The target is Hydra actinoporin-like toxin 1, from Hydra vulgaris.

Target sequence: ASGAALGVIAKVGVDAALQQIDDVWKGKTVRYWKCAVENRSSKTLYALGTTQESGSMTTVFADIPPKSTGVFVWEKSRGAAKGAVGVVHYKYGNKVLNIMASIPYDWNLYKAWANVHLSDHKESFSDLYKGKNGAKYPTRAGNWGEVDGTKFFLTEKSHAEFKVIFSG

Starting minibinder: QDSKEEIRRKADVLYKIVEIYGNDDLTIEEKANAIKKAHLENGFNFSDESLEDVKEFLEAIRKAGKKITDEEALAFGDELKAEEILEKALKEI

Modelled complex:
């Protein structure tokens, strides 16, 4: 369609998907993360919800069929001295894929972190940020992380990119 | 990772931010500049972009007819991250 909607892109990986976001979405706020979730599994990742620590997802939150990449943007709230911080939840069979990014407002005080965890429930930001209640310790932005075969990378920038490669 | 001195400097900035936000005698511009000054005095930087965000935040609170709570002031950006810094600072004392 004209104005190619964010949502899901069949048969492309995270890098191609992020490039396509750049063609149709321009930054609106001083903190955001553009996220691509590549579903390499044999099941659909159903959009289940978000947990907002600060900011919100401002684009379509779509289910991700097999061999497809979901794309969305999480933005800080305008008029808030807070970062772009939250958790996105997809249902995967009887489990939940939890995806966390934390892009701070004040880089002097805080670092940026990312985490993923496939578990039995929606996980809190606190557990993913602190690496508690079954979640692994989060990965510092600027480094690749891997949890149970799911690889991820969050850039250490105010206008961040977040790559998640889910293998099931 | 942070030294004891770095943790103390971060805590000092957070406590100063609480003081600044609670000072009803300061204008929005004065509060924003004081926050910048608090960062600079503790060896940190504070961008014009971040300064503008503080002004937007304070203007939104003013338009809503609200005041900033101490909890909101301590959060300056990220409540759980601020709590982490303060916990580390208390342990070092």
């Amino acid at each position: 369609a004209s104005g190619a909607a964010l949502g899901v892109i069949a048969k492309v990986g995270v890098d191609a998907a992020l490039q396509q976001i750049d063609d149709v979405w321009k930054g609106k706020t001083v903190r955001y993360w553009k996220c691509a979730v590549e579903n390499r599994s044999s099941k659909t990742l159903y959009a289940l919800g978000t947990t907002q620590e600060s900011g919100s997802m401002t684009t379509v939150f779509a289910d991700i069929p097999p061999k497809s990449t979901g794309v969305f943007v999480w933005e800080k709230s305008r008029g808030a001295a807070k970062g772009a911080v939250g958790v996105v939840h997809y249902k995967y069979g009887n489990k939940v894929l939890n995806i966390m990014a934390s892009i701070p407002y004040d880089w002097n005080l805080y670092k940026a972190w990312a985490n993923v965890h496939l578990s039995d429930h929606k996980e809190s930001f606190s557990d993913l940020y602190k690496g508690k209640n079954g979640a692994k310790y989060p990965t510092r932005a600027g480094n690749w992380g891997e949890v149970d075969g799911t690889k991820f990378f969050l850039t250490e920038k105010s206008h961040a990119e977040f790559k998640v490669i889910f293998s099931g | 990772q942070d030294s004891k001195e770095e943790i103390r400097r971060k805590a000092d900035v957070l406590y100063k931010i609480v003081e600044i936000y609670g000072n009803d005698d300061l204008t929005i511009e004065e509060k924003a500049n004081a926050i910048k000054k608090a960062h600079l005095e503790n060896g940190f930087n504070f961008s014009d972009e971040s300064l503008e965000d503080v002004k937007e935040f304070l203007e939104a609170i003013r338009k809503a007819g609200k005041k900033i709570t101490d909890e909101e002031a301590l959060a300056f950006g990220d409540e759980l991250k601020a709590e982490e810094i303060l916990e580390k600072a208390l342990k070092e004392i």

All structures and binding outcomes here are computed predictions, not laboratory measurements.

Q: Would the binder's Glu56Leu variant bind more weakly than the starting baseline, or more strongly?

A: Probably neither; predicted binding is roughly equal, so the baseline stays. Glu56, in helix 3, forms a salt bridge with target Arg78, which leucine cannot do. The variant's placement is too uncertain to explain why this is tolerated.

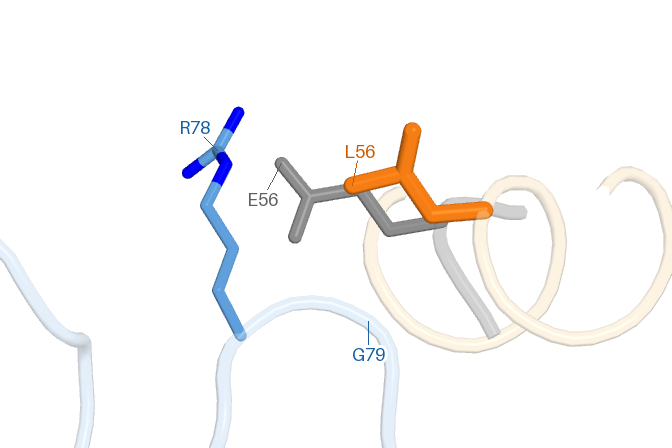
Glu56Leu near target Arg78 and Gly79, with the old side chain gray, the new one orange and target residues blue. Dashes in these pictures mark polar contacts in a single prediction; some don't hold up in repeat predictions, and the text doesn't count them.

Q: Are Tyr21Phe, Asp24Pro, His39Tyr and Leu86Ile worth making together?

A: Not for binding; little difference is expected, and the baseline stands. In helix 2, Tyr39 keeps histidine's hydrogen bond to target Asp106, and its larger ring also reaches target Leu109. But the binder shifts, and its Phe44 and Asn45 let go of target Asn108, perhaps cancelling any gain. The other new residues make no lasting contact.

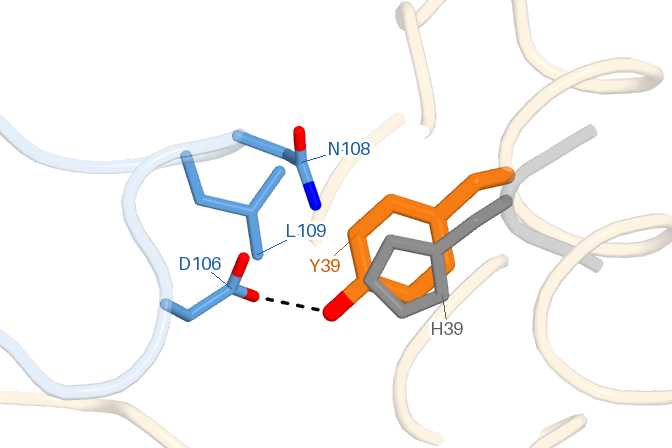
His39Tyr beside target Asp106, Asn108 and Leu109.

Q: Is the variant with Asp12Glu and Asn45Thr worse at binding than the baseline?

A: No, it is predicted to be better, and becomes the baseline. Loop residue Asn45 hydrogen-bonds to target Asn108 through its backbone; Thr45 uses its hydroxyl, while the backbone of neighbouring Phe46 joins in. Position 12, in helix 1, has no steady contact either way. Threonine seems the likelier contributor, though neither change is tested alone.

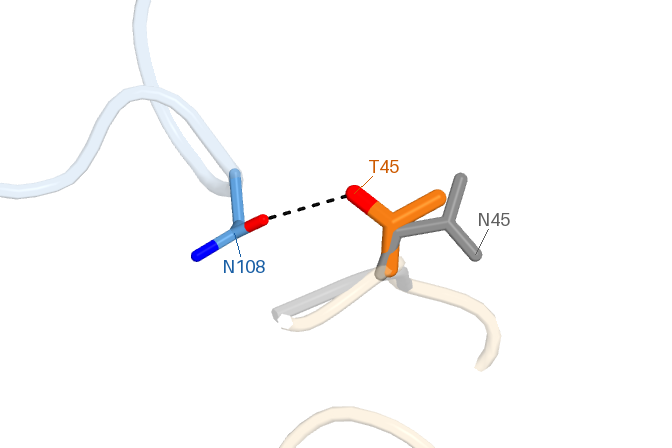
Asn45Thr beside target Asn108, with the old binder overlaid on the new pose.

Q: What does Glu79Tyr do to the binder's affinity?

A: Nothing meaningful; predicted affinity holds steady, and so does the baseline. Neither side chain at this helix 5 position settles against the target, so the ring presumably has nothing to bury itself against.

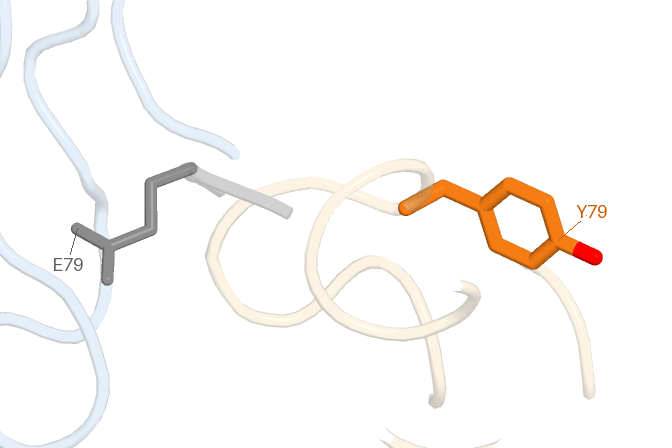
Glu79Tyr in overlay, with no target residue close enough to draw.

Q: Would you keep or drop a variant with Asn33Glu, Ser50Asp, Phe76Tyr and Lys81Glu?

A: Keep it; modelled binding improves, making it the baseline. In a shifted pose, Asp50 in helix 3 retains serine's hydrogen bond to target Asn108 and adds a salt bridge to target Arg31. In helix 5, where Lys81 has no stable contact, Glu81 meets target Tyr110 and the backbone of target Lys111. Loop residue Tyr76 keeps phenylalanine's partners, and position 33 stays out of contact. Acids plausibly suit this basic surface, but the credit cannot be divided.

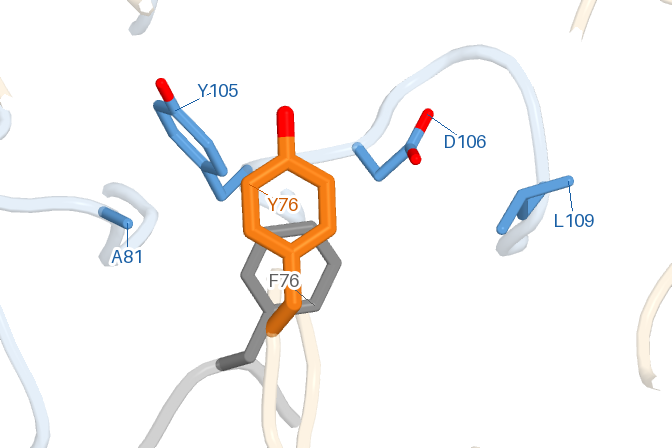
Phe76Tyr among target Ala81, Tyr105, Asp106 and Leu109.

Q: Does Tyr76Phe with Ala82Gly retain, exceed or fall short of the baseline's binding?

A: It is predicted to retain it, and the baseline stays. Phe76 still rests against target Tyr105 and Asp106, while Gly82 in helix 5, lacking alanine's methyl, only grazes target Tyr110. This suggests that the ring at 76 matters more than its hydroxyl.

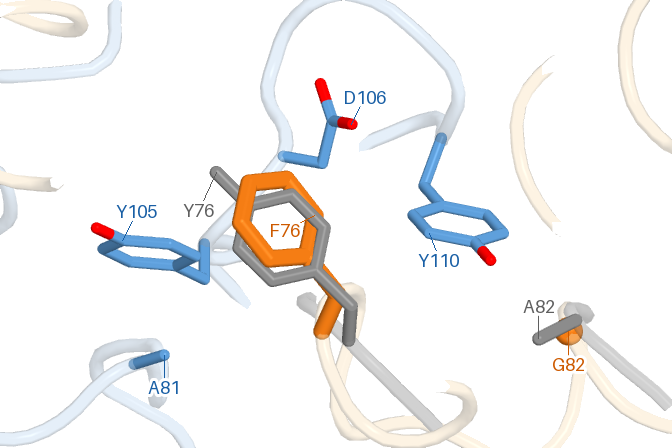
Tyr76Phe and Ala82Gly with target Ala81, Tyr105, Asp106 and Tyr110.

Q: Would Phe46Leu with Asp78Trp make binding weaker or stronger?

A: Probably weaker, though the prediction leaves some doubt; neither loop change is kept. Position 46 only brushes the target either way. Asp78 lies against target Tyr110, and tryptophan extends to target Asp106 and Leu109 as well. The binder moves, however, and its Val13 and Phe44 lose that leucine, so the bulky ring may displace useful contacts.

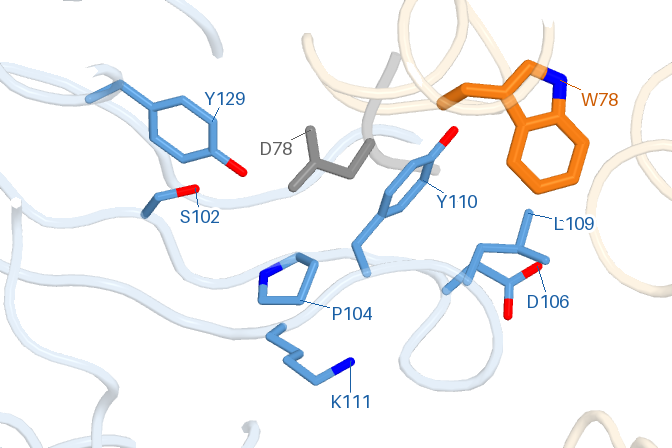
Asp78Trp amid target residues including Asp106, Leu109 and Tyr110.

Q: Is pairing Thr45His with Gly77Leu worth it?

A: No; binding is predicted to fall sharply, so the baseline stands. His45 keeps the backbone hydrogen bond to target Asn108 but loses threonine's side-chain bond. Gly77 sits lightly by target Ala81, Lys82 and Tyr105, whereas Leu77 only skims target Tyr110, and binder Asp78 and Glu79 lose contacts. The loop may need glycine's small size or flexibility, though either change could be responsible.

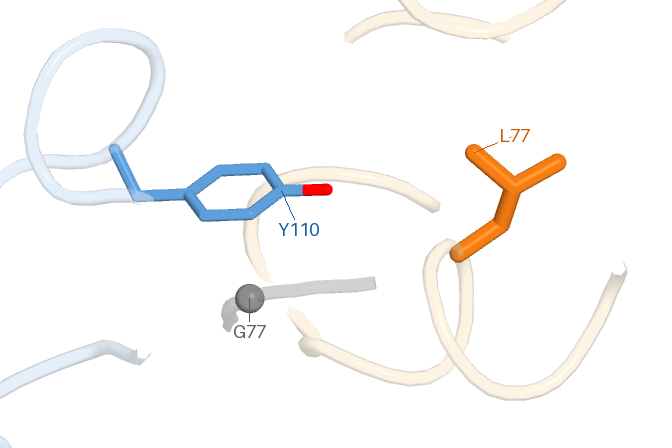
Gly77Leu in overlay, near target Tyr110.

Q: Is a variant with Lys10Trp, Asp53Tyr, Asp78Val and Glu79Asp worse at binding than the baseline?

A: Yes, far worse by prediction, and it is dropped. In the baseline, Lys10 in helix 1 hydrogen-bonds to the backbone of target Leu109, and Asp78 touches target Tyr110. Asp53 in helix 3 and Glu79 form salt bridges with target Lys76 and Lys82, respectively. Tyrosine cannot supply that charge, but with no reliable pose for the variant, the cause stays open.

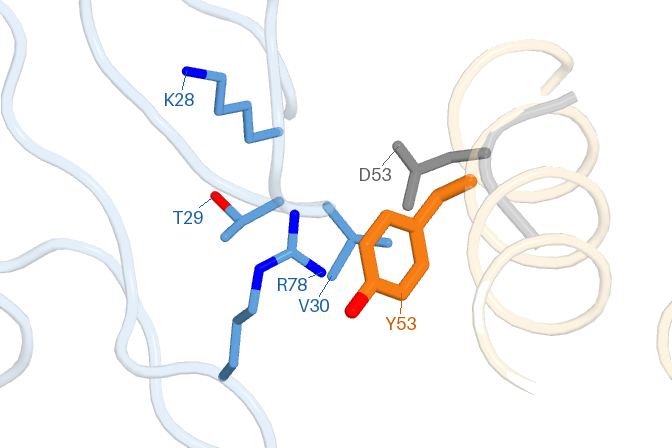
Asp53Tyr in overlay, with target Lys28, Thr29, Val30 and Arg78.

Q: What does Asp70Leu do to affinity?

A: It raises predicted affinity, and this becomes the baseline. Position 70, in helix 4, has no steady contact before or after, so direct contacts do not explain the gain. Elsewhere, binder Val54 now meets target Tyr105, and binder Tyr76 hydrogen-bonds to target Asp106 and touches target Leu109. Leucine favors helices more than aspartate does and may help position the following loop.

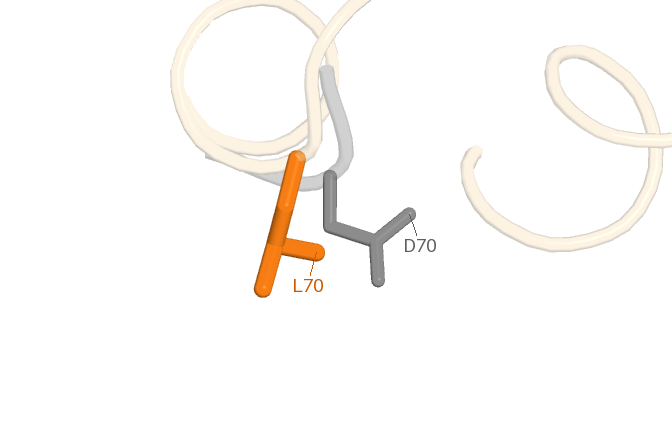
Asp70Leu in overlay, with no target residue within drawing distance.

Q: Would you keep or drop the combination of His39Tyr, Asp50Ser, Leu80Pro and Glu81Lys?

A: Drop it; computed binding suffers badly. The variant cannot be placed with confidence, so only the old contacts offer clues. Serine cannot replace Asp50's salt bridge to target Arg31, and lysine reverses the charge beside target Tyr110 and Tyr129. Proline removes the leucine lying against target Phe125 and Ser126, and may distort helix 5. His39Tyr, tolerated in round two, is a less obvious suspect.

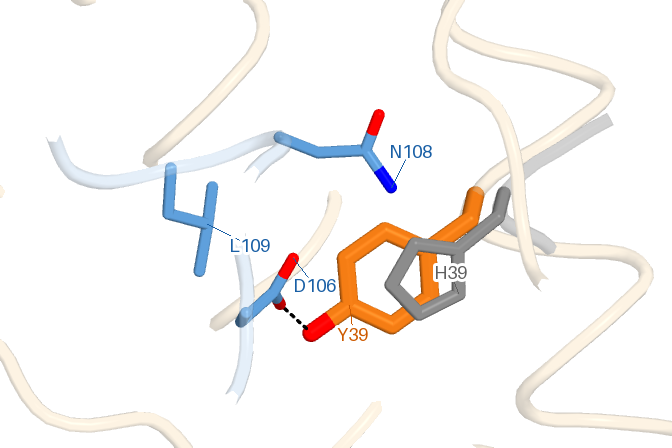
His39Tyr with target Asp106, Asn108 and Leu109.

Q: Does Asp78Trp with Ile85Phe retain, exceed or fall short of the baseline's binding?

A: It is predicted to fall short, and is set aside. Asp78 and helix 5's Ile85 both lean on target Tyr110; Trp78 hardly reaches it, and Phe85 has no lasting contact. Larger rings seem to fit poorly around this tyrosine, although neither change is isolated.

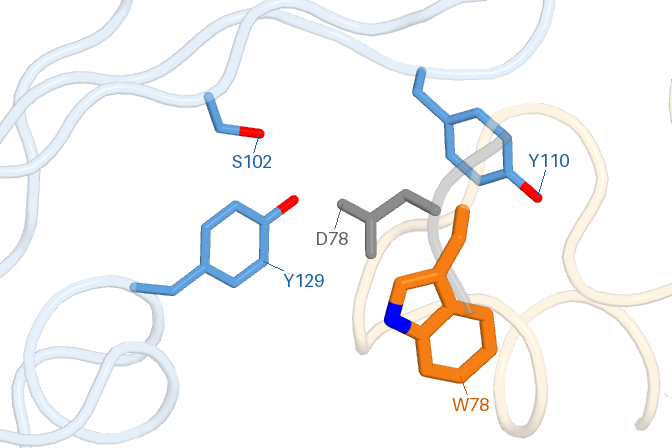
Asp78Trp near target Ser102, Tyr110 and Tyr129.

Q: Would a variant with Leu40Ile, Asp50Ser, Gly77Val and Leu80Gly bind more weakly or more strongly?

A: Much more weakly, the prediction says, so the baseline stays. Ser50 trades the salt bridge with target Arg31 for a backbone hydrogen bond to target Tyr105. Gly77's backbone bond to target Ala81 gives way to one from Val77 to target Tyr110. Gly80 loses leucine's hold on target Phe125 and Ser126, while position 40 stays off the interface. Several losses may add up.

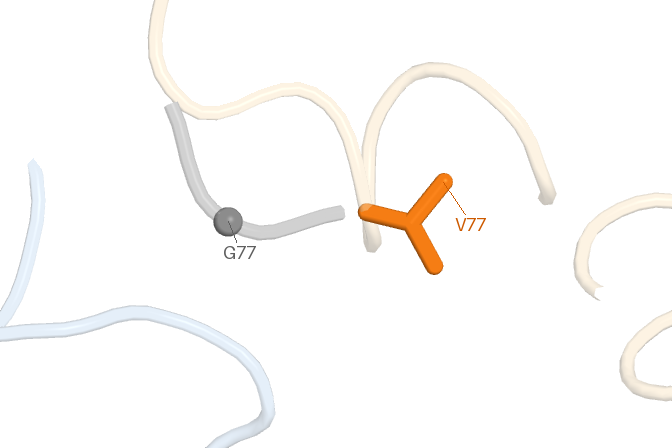
Gly77Val in overlay, with no target residue near enough to show.

Q: Is Lys10Tyr worth making?

A: No; a large fall in binding is predicted, and lysine stays. Lys10 lies along target Leu109 and hydrogen-bonds to its backbone. The variant has no dependable pose, but a rigid ring probably cannot mimic that flexible chain and its amine tip. Since this change comes alone, it also casts suspicion on Lys10Trp in round nine.

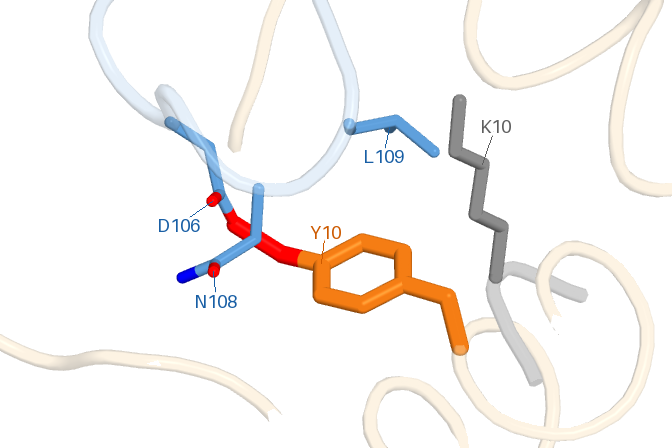
Lys10Tyr near target Asp106, Asn108 and Leu109.

Q: Is a variant with Lys10Tyr, Phe57Asn, Gly77Glu and Leu80Asp worse at binding than the baseline?

A: Yes, predicted binding is far worse, and it is discarded. No trustworthy pose emerges, and Lys10Tyr alone could account for the fall. The variant also gives up the helix 3 ring covering target Gly79, Ala80 and Ala81, adds a side chain at 77, and puts an acid where leucine meets target Phe125.

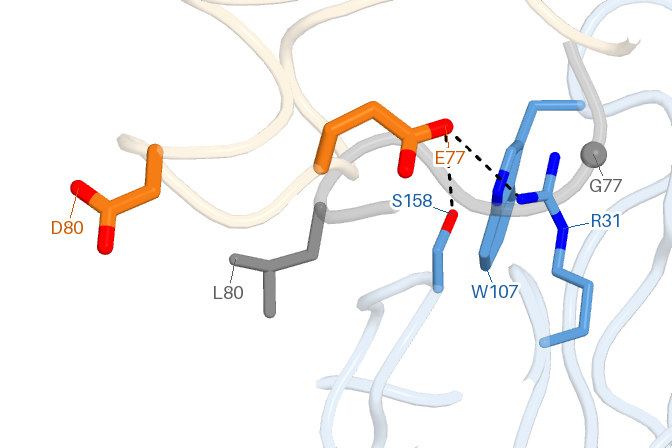
Gly77Glu and Leu80Asp in overlay, with target Arg31, Trp107 and Ser158.

Q: What do Glu56Trp, Tyr76Leu, Asp78Val and Ile85Thr together do to affinity?

A: They lower predicted affinity greatly and are not kept. The pose shifts, and Leu76 touches only target Ala80 and Ala81, losing tyrosine's contacts with target Tyr105, Asp106, Leu109 and Tyr110. Val78 and Thr85 both leave target Tyr110, and Trp56 forfeits the salt bridge to target Arg78. Given round one, the losses around the two target tyrosines seem the likelier cause.

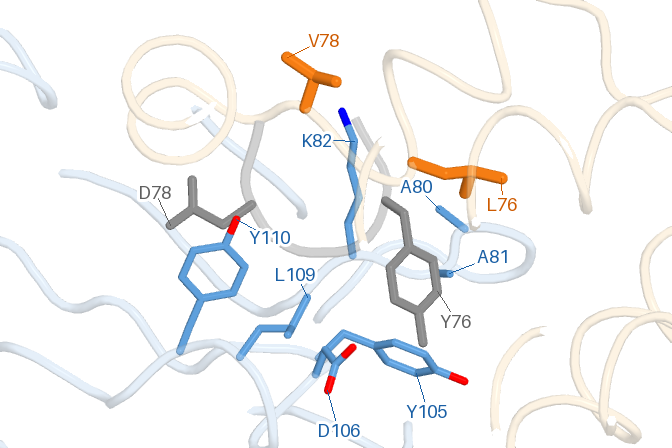
Tyr76Leu and Asp78Val with target residues including Ala81, Tyr105, Asp106 and Tyr110.

The best design is the baseline from round ten, carrying Asp12Glu, Asn33Glu, Asn45Thr, Ser50Asp, Asp70Leu, Phe76Tyr and Lys81Glu. It is predicted to bind far better than the start, with moderate confidence in its modelled interface.

Final sequence: QDSKEEIRRKAEVLYKIVEIYGNDDLTIEEKAEAIKKAHLENGFTFSDEDLEDVKEFLEAIRKAGKKITLEEALAYGDELEAEEILEKALKEI

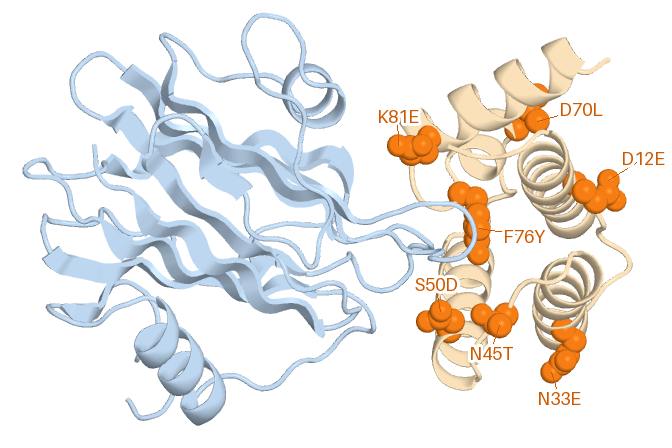
The final complex, with the target pale blue, the binder pale orange and side chains that differ from the start as orange spheres.

The predictions favor a binder that surrounds the target loop from Tyr105 to Tyr110. On the binder, that means lysine at 10, a hydrogen-bonding ring at 39, a small polar residue such as threonine at 45 and an aromatic ring at 76, with Asp78, Glu81 and Ile85 against target Tyr110. Around this core, acids at binder positions 50 and 53 pair with target Arg31 and Lys76, binder Phe57 and Gly77 meet target Ala81, and binder Leu80 covers target Phe125. Leucine is favored at 70, even without a target contact.

The predictions disfavor aromatic residues at binder position 10, side chains at 77, tryptophan at 78, and loss of the ring at 76 or the leucine at 80. Of these preferences, only those at 10 and 70 rest on single changes; the others are inferred from contacts and combined changes.